Fitting a nanobody to a charged helix and the patch beside it

The site on this target, a cytidyltransferase-like domain-containing protein, posed a problem of mixed chemistry. A helix and the loop after it set acidic and basic side chains close together, beside a patch of hydrophobic and amide groups. A binder had to cover this surface while compensating for the water it stripped from the polar groups.

Target sequence: MMNPLERLNALPEEITRTFHSDFLFLIGPDNIQHFPVRHWTHEQKLQELTKRFDHSLMVTTWQEHEVIYSPELPVFALIPKNINKK

Starting nanobody: QVKLQQSGGGLVQPGGSLRLSCAASESIKSRNAMGWYRQAPGNQRELVATITSRGRIIYADSVKGRFTISRDNAKNTVYLQMNNLEPGDTAVYYCNLDIYYSVFDSDDYWGQGTQVTVSS

Predicted starting complex, target first:
């Protein structure tokens, strides 16, 4: 059974270094997609993920980044923390 | 190519009600979401309400308890019942259809827009 934290821990640092708060990342078993969300509220991000996943969503954290997933789906989302916060 | 035809809208006094309808030109077999966004002058388009093909419903916080979205899959039509309207609800309302071929791949479609004006 896939676990989003295990999958994130297995990613190369070259990829995880790209996690930036201007983007929202969709992470699948064979594909990573990102799209710009710099001016989105957190509500807007959740609205988009709810539409796109169309499943019950669970929330967890990886290295202080918010991770949103469904146990029924092989794709999850990562919302990077704002690196400019103190 | 899917087309969206909107109906409803108009001028209403505060506290009044309106019902919006939006029909898709064909049935959608893929996962999808149908709903409504609105845009007032000088503002960005914002989500009002949407209903997914699996029946999940999302409302903007500003309309919860006042607006009700529903869907008639036999008619490929989504409805927005807007009650207790306020001047802040004044906007052009756009029907939206998002079709998801996967979590990664999607298309979006938009209706022509209808004006809703809440004024005494």
């Amino acid at each position: 059974m896939m676990n989003p934290l295990e999958r994130l821990n297995a990613l190369p640092e070259e990829i995880t270094r790209t996690f930036h708060s201007d983007f929202l990342f969709l992470i699948g078993p064979d594909n990573i997609q990102h799209f710009p969300v710099r001016h989105w509220t957190h509500e807007q991000k959740l609205q988009e993920l709810t539409k796109r996943f169309d499943h019950s969503l669970m929330v967890t954290t990886w290295q202080e980044h918010e991770v949103i997933y469904s146990p029924e789906l092989p794709v999850f989302a990562l919302i990077p923390k704002n690196i400019n916060k103190k | 190519q899917v087309k969206l035809q909107q109906s409803g809208g108009g001028l209403v006094q505060p506290g009044g009600s309106l019902r919006l309808s939006c029909a898709a030109s064909e049935s959608i077999k893929s996962r999808n979401a149908m709903g409504w966004y609105r845009q007032a002058p000088g503002n960005q388009r914002e989500l009002v309400a949407t209903i997914t093909s699996r029946g999940r419903i999302i409302y903007a916080d500003s309309v919860k308890g006042r607006f009700t979205i529903s869907r008639d899959n036999a008619k490929n039509t989504v409805y927005l019942q807007m009650n207790n309207l306020e001047p802040g609800d004044t906007a052009v309302y756009y029907c939206n259809l998002d079709i998801y071929y996967s979590v990664f791949d999607s298309d979006d479609y938009w209706g022509q827009g209808t004006q809703v004006t809440v004024s005494s």

All structures and outcomes here came from computation, and none was measured in an experiment. Numbering is sequential along each chain and follows no antibody scheme.

In the starting model, the binder's framework and CDR2 lay along target residues E43 to S56, CDR1 touched the backbone of target R52, and CDR3 reached toward target L26 and V75. Each step applied one or two swaps to the current lead, the best design up to that point.

Step 1 swapped T to I at position 52 in CDR2 and Y to R at position 100 in CDR3. The threonine had hydrogen-bonded to target D54, and the tyrosine had rested on target K51 and R52. Predicted affinity after these swaps improved greatly, and the variant became the current lead. Binder I52 lay against D54 without the hydrogen bond, R100 lay against target R52 despite their like charges, and binder Q44 gained contact with target H39. Better packing may have outweighed the polar costs, but neither swap could be credited alone.

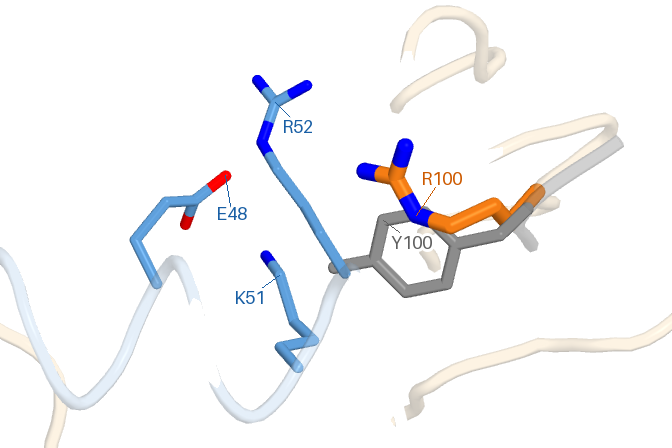
Y to R at position 100, with the old side chain gray, the new one orange, and target E48, K51 and R52 blue. Each close-up shows one of several predicted models, with close polar atoms joined by dashes; the description keeps to bonds found in a majority of the models.

Step 2 swapped I to L at position 58 in CDR2 and V to I at position 103 in CDR3. The isoleucine had touched target Q47, T50 and K51, and the valine target L26, R52, F53 and V75. The variant's computed affinity fell far below the current lead's. No reliable binding arrangement emerged. Both swaps preserved hydrophobicity, so shape probably mattered at one site or both.

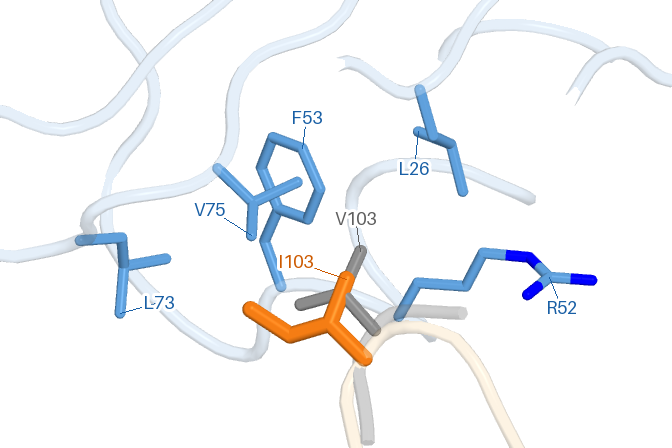
V to I at position 103, with target L26, R52, F53 and V75.

Step 3 swapped D to E at position 98 in CDR3, where the aspartate had formed a salt bridge with target K51. The variant was expected to bind more tightly than the current lead, and replaced it. Glutamate kept the bridge, although it came near the like charge of target E48. Its extra methylene may have let it meet the lysine at a more comfortable angle.

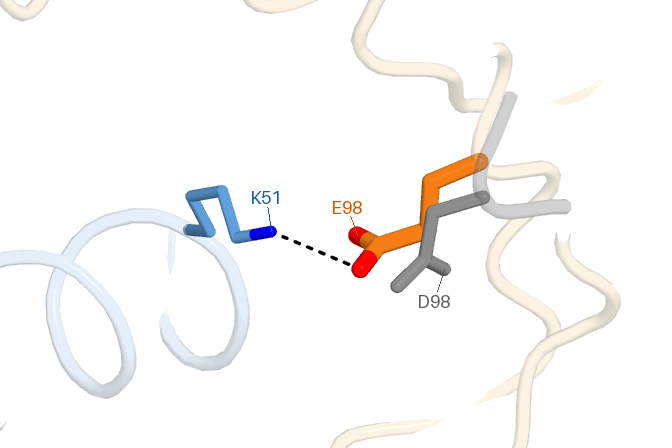
D to E at position 98, with target K51.

Step 4 swapped T to Q at position 50 in CDR2 and R to L at position 100. The threonine had grazed target K51, and the arginine had lain against target R52. The variant behaved as a weaker binder in the model. Both new residues only brushed K51, and binder Y37, L47 and I58 each lost a contact with the helix, suggesting a looser seat despite gains elsewhere.

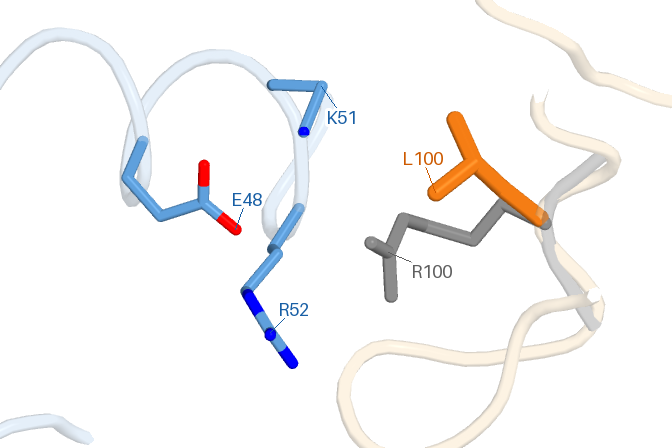
R to L at position 100, with target E48, K51 and R52.

Step 5 swapped I to T at position 52 and Y to F at position 59, both in CDR2. The isoleucine had rested on target T50 and D54, while the tyrosine had skimmed target E43 and Q47. Predicted affinity after the pair was reduced. Binder T52 regained its hydrogen bond to D54 and the F59 backbone bonded to Q47, but binder L47 and D61 lost helix contacts. The added bonds apparently did not repay those losses.

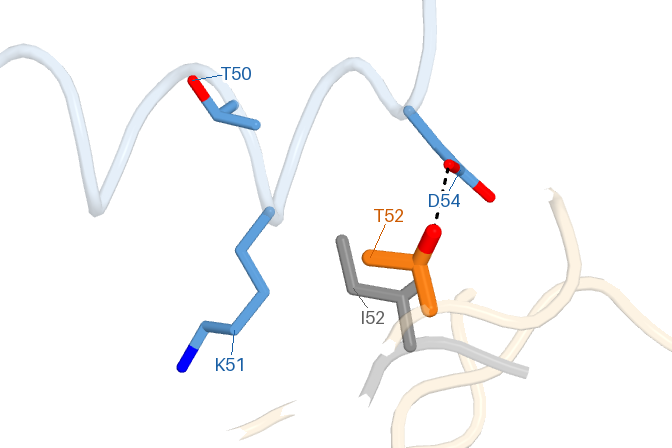
I to T at position 52, with target T50, K51 and D54.

Step 6 swapped I to Q at position 58, where the isoleucine had sat against target Q47 and T50. The variant's modelled affinity decreased sharply, and it could not be placed on the target with confidence. Even polar residues offer carbon surfaces, and isoleucine probably fitted these in a way that flexible, polar glutamine could not.

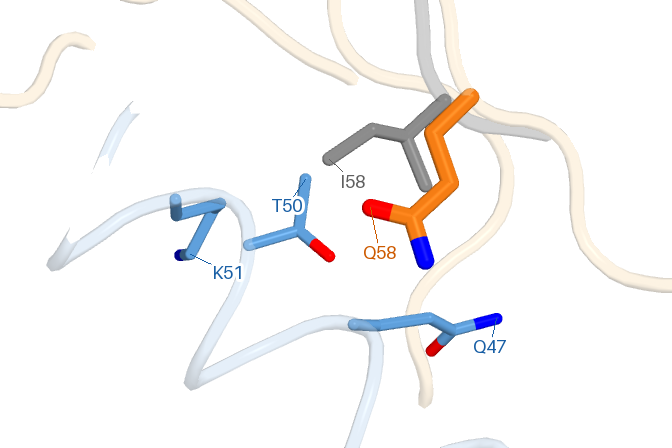
I to Q at position 58, laid onto the earlier design's pose, with target Q47, T50 and K51.

Step 7 swapped I to V at position 58 and R to N at position 100. The isoleucine had contacted target Q47 and T50, and the arginine target R52. The variant was predicted to bind far less tightly than the current lead. It yielded no dependable complex. Both side chains were shorter, so either might have fallen short of the helix.

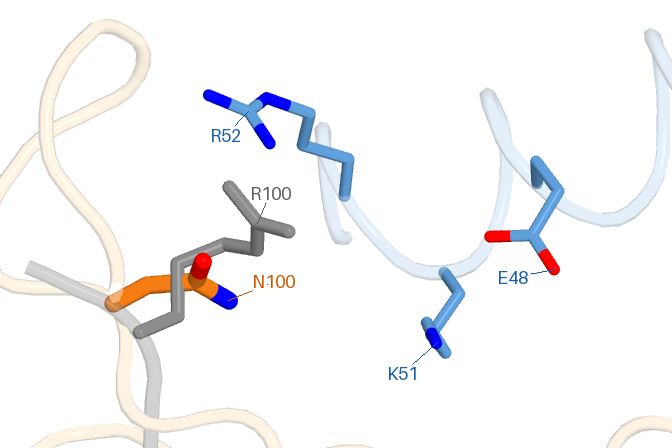
R to N at position 100, with target E48, K51 and R52.

Step 8 swapped R to L at position 31 in CDR1 and I to T at position 58. The arginine had hydrogen-bonded to the backbone of target K51 and R52, and the isoleucine had covered target Q47 and T50. In the calculation, the variant behaved as a severely compromised binder with no settled position. Leucine's side chain cannot donate hydrogen bonds and threonine offers less hydrophobic surface, so both were plausible causes.

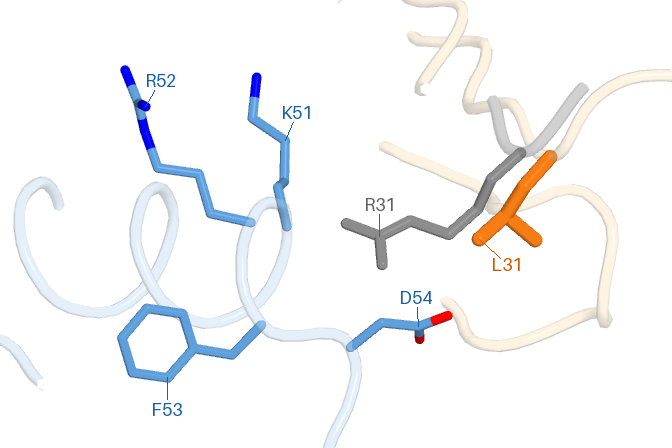
R to L at position 31, laid onto the earlier design's pose, with target K51, R52, F53 and D54.

Step 9 swapped D to S at position 105, a CDR3 residue with no lasting target contact. Predicted affinity after the swap was essentially unchanged, and the current lead stayed. Serine made no lasting contact either, which suggested that the charge here mattered little.

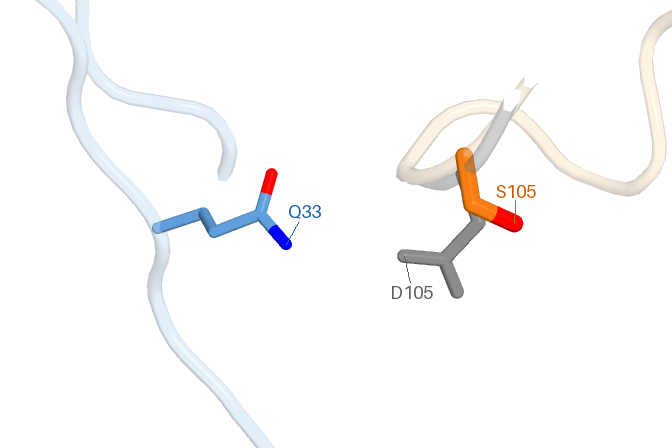
D to S at position 105, with target Q33.

Step 10 swapped I to V at position 58, which had touched target Q47 and T50, and R to L at position 100, which had touched target R52. The variant's computed affinity decreased steeply, and its placement was uncertain. Binder L100 had still allowed a defined complex in step 4, so suspicion fell on the valine, though this was not an isolated test.

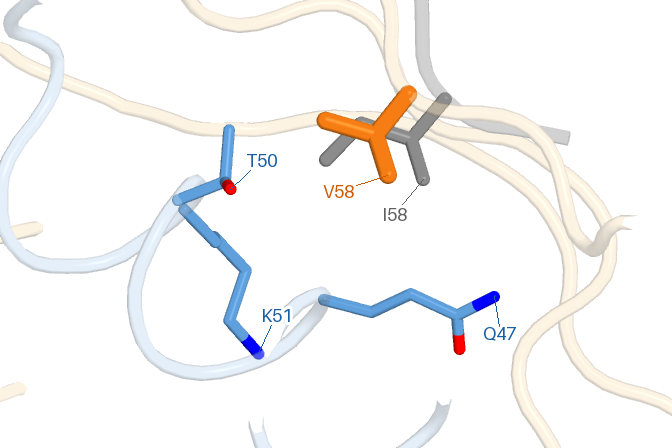
I to V at position 58, with target Q47, T50 and K51.

Step 11 swapped R to Y at position 31 and F to Q at position 104 in CDR3. The arginine had bonded to the backbone of target K51 and R52, and the phenylalanine had nestled among target L26, G28, N31, Q33 and V75. The variant was expected to bind much more weakly than the current lead. No trustworthy structure resulted, perhaps because the backbone bonds, the ring's packing or both had been lost.

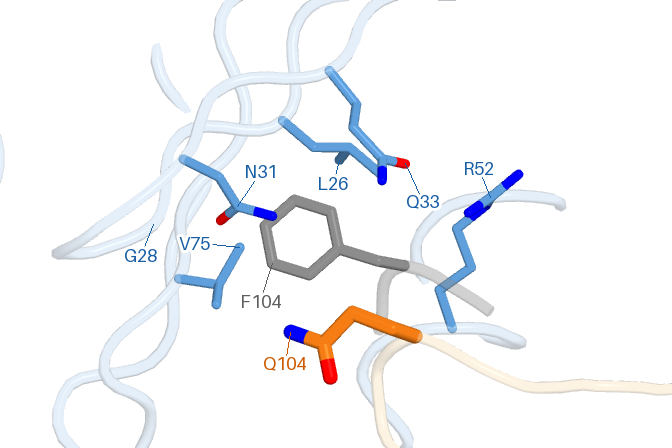
F to Q at position 104, laid onto the earlier design's pose, with target L26, G28, N31, Q33 and V75.

Step 12 swapped N to T at position 32 in CDR1 and F to Y at position 104. The asparagine had made no persistent contact, while the phenylalanine had occupied the patch around target L26 and V75. The variant behaved as an improved binder in the model and became the current lead. Binder Y104 kept most of the ring's packing and added hydrogen bonds to the backbone of target G28 and N31, while binder R56 gained a salt bridge with target D54. The new hydroxyl was the likelier cause, but T32, still without steady contact, could have helped indirectly.

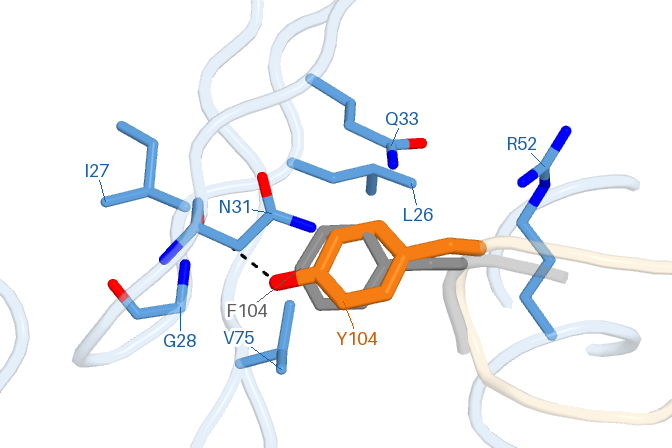
F to Y at position 104, with target L26, G28, N31, Q33 and V75.

Step 13 swapped I to V at position 99 and V to I at position 103, both in CDR3. The isoleucine had no stable target partner, while the valine had touched target L26, F53 and V75 and made a backbone hydrogen bond to target R52. Predicted affinity after these swaps was about the same, and neither was kept. Binder I103 retained all but the L26 contact. This tolerance hinted that position 58 had been the trouble in step 2.

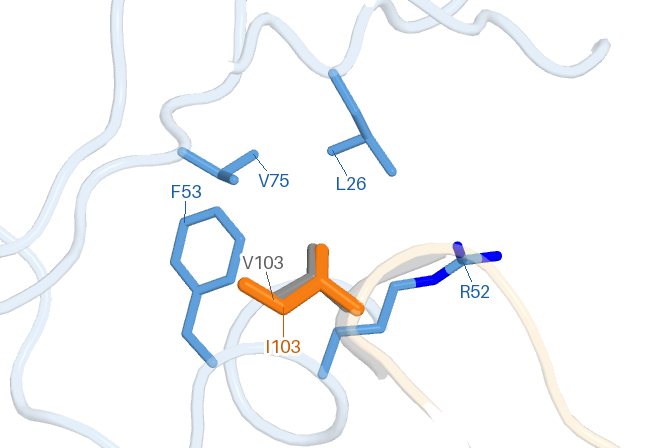
V to I at position 103, with target L26, R52, F53 and V75.

Step 14 swapped I to V at position 58, which had rested on target Q47, T50 and K51, and R to I at position 100, which had rested on target R52. The variant's modelled affinity dropped far below the current lead's. Binder I100 packed against K51 and R52, but V58 only grazed target T50, and binder R56 lost its salt bridge. Thinner packing at position 58 was again a likely contributor.

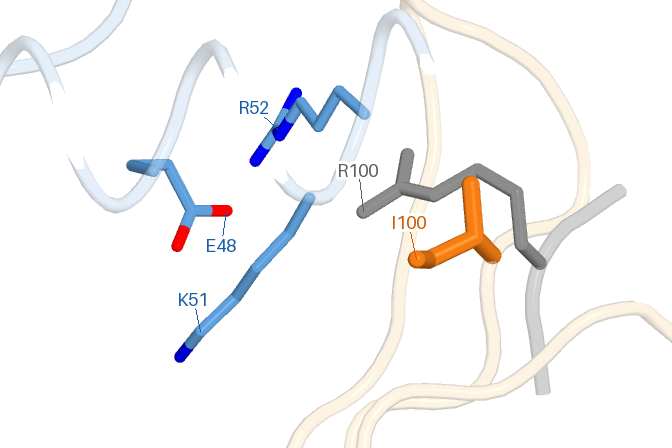
R to I at position 100, with target E48, K51 and R52.

Step 15 swapped R to K at position 31, where the arginine had hydrogen-bonded to the backbone of target K51 and R52. The variant was predicted to bind less tightly than the current lead. Lysine lost those bonds and merely brushed target D54. Since the charge was unchanged, the reach and multiple donors of arginine's guanidinium group probably made the difference.

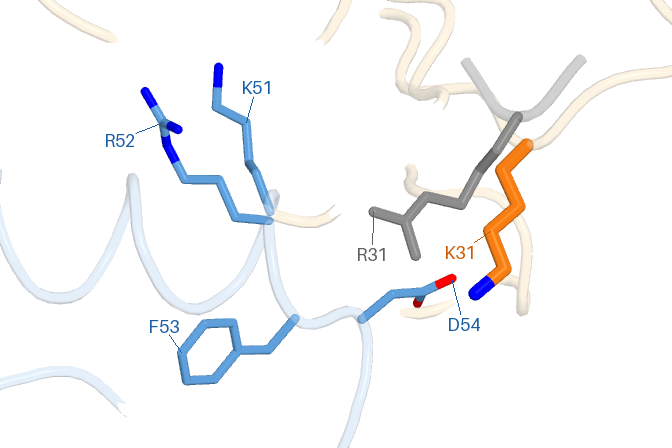
R to K at position 31, with target K51, R52, F53 and D54.

Step 16 swapped E to D at position 98, where the glutamate had paired with target K51. The variant behaved as a much poorer binder in the prediction. Aspartate kept that salt bridge, but binder R31 lost its bond to the K51 backbone and binder R56 its bridge to target D54. The direction agreed with step 3, and the shorter acid may have reached the lysine only by shifting the rest of the interface.

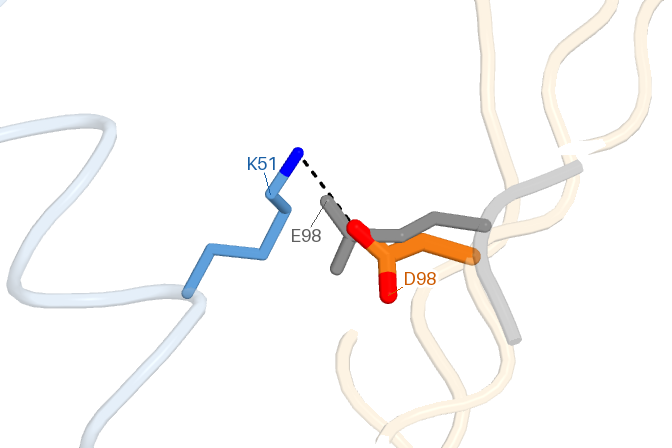
E to D at position 98, with target K51.

Step 17 swapped R to S at position 100, where the arginine had lain beside target R52. Predicted affinity after the swap was greatly reduced, and no convincing complex formed. Removing an apparent charge repulsion had therefore not helped. Arginines can stack against each other, and serine was probably too small to replace that contact.

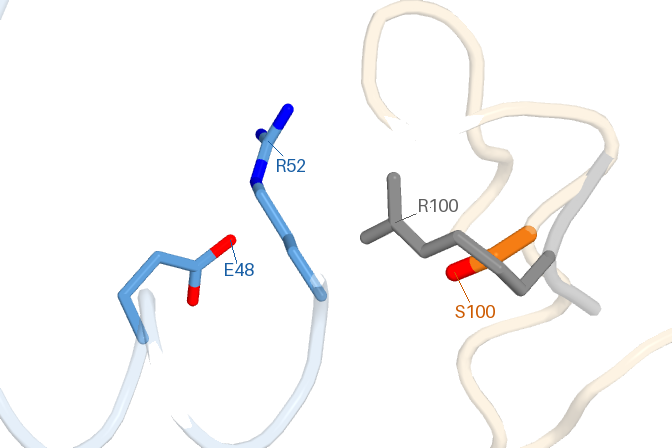
R to S at position 100, with target E48 and R52.

Step 18 swapped R to N at position 56 in CDR2 and Y to T at position 104. The arginine had bridged to target D54 and touched target H55, and the tyrosine had covered the target's L26 patch while bonding to its G28 and N31. The variant's computed affinity decreased drastically, leaving its orientation unresolved. Loss of the charge, the ring or both could have been responsible.

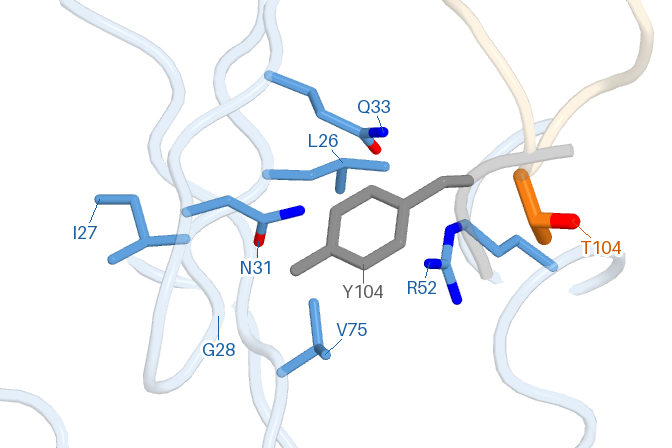
Y to T at position 104, with target L26, G28, N31, Q33 and V75.

The best design overall came from step 12. It carried T32, I52, E98, R100 and Y104, had a confidently modelled interface, and was predicted to bind far better than the start.

Final nanobody: QVKLQQSGGGLVQPGGSLRLSCAASESIKSRTAMGWYRQAPGNQRELVATIISRGRIIYADSVKGRFTISRDNAKNTVYLQMNNLEPGDTAVYYCNLEIRYSVYDSDDYWGQGTQVTVSS

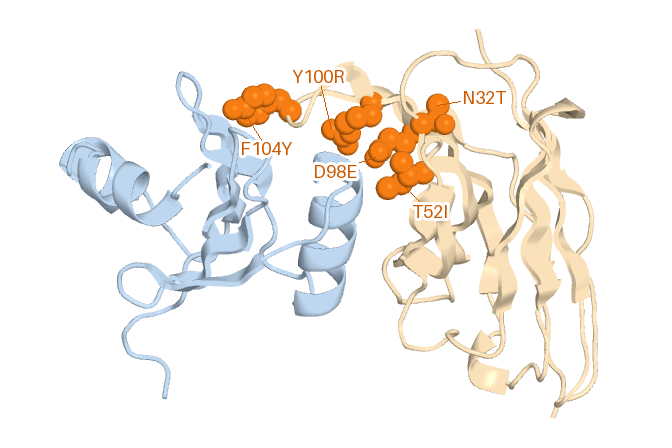
The whole final complex, with the target pale blue, the binder pale orange, and side chains that differ from the start as orange spheres.

The predictions favored a binder that held both the helix and the neighboring patch. On the helix, they favored isoleucine at position 58 against target Q47, T50 and K51, glutamate at 98 paired with target K51, arginine at 31 bonded to the target backbone, and a long side chain at 100, arginine in the best design, against target R52. On the patch, they favored valine or isoleucine at 103 and an aromatic ring at 104, where tyrosine also reached the target backbone. Isoleucine at 52 and arginine at 56 appeared to suit target D54, though these positions, like 103 and 104, were changed only in paired swaps.

The predictions argued against shortening the acid at 98, placing serine at 100, or removing the ring at 104, and every variant that replaced binder I58 fared far worse. Even lysine for arginine at 31 lowered predicted affinity, so on this surface the length and shape of a side chain seemed to count as well as its charge.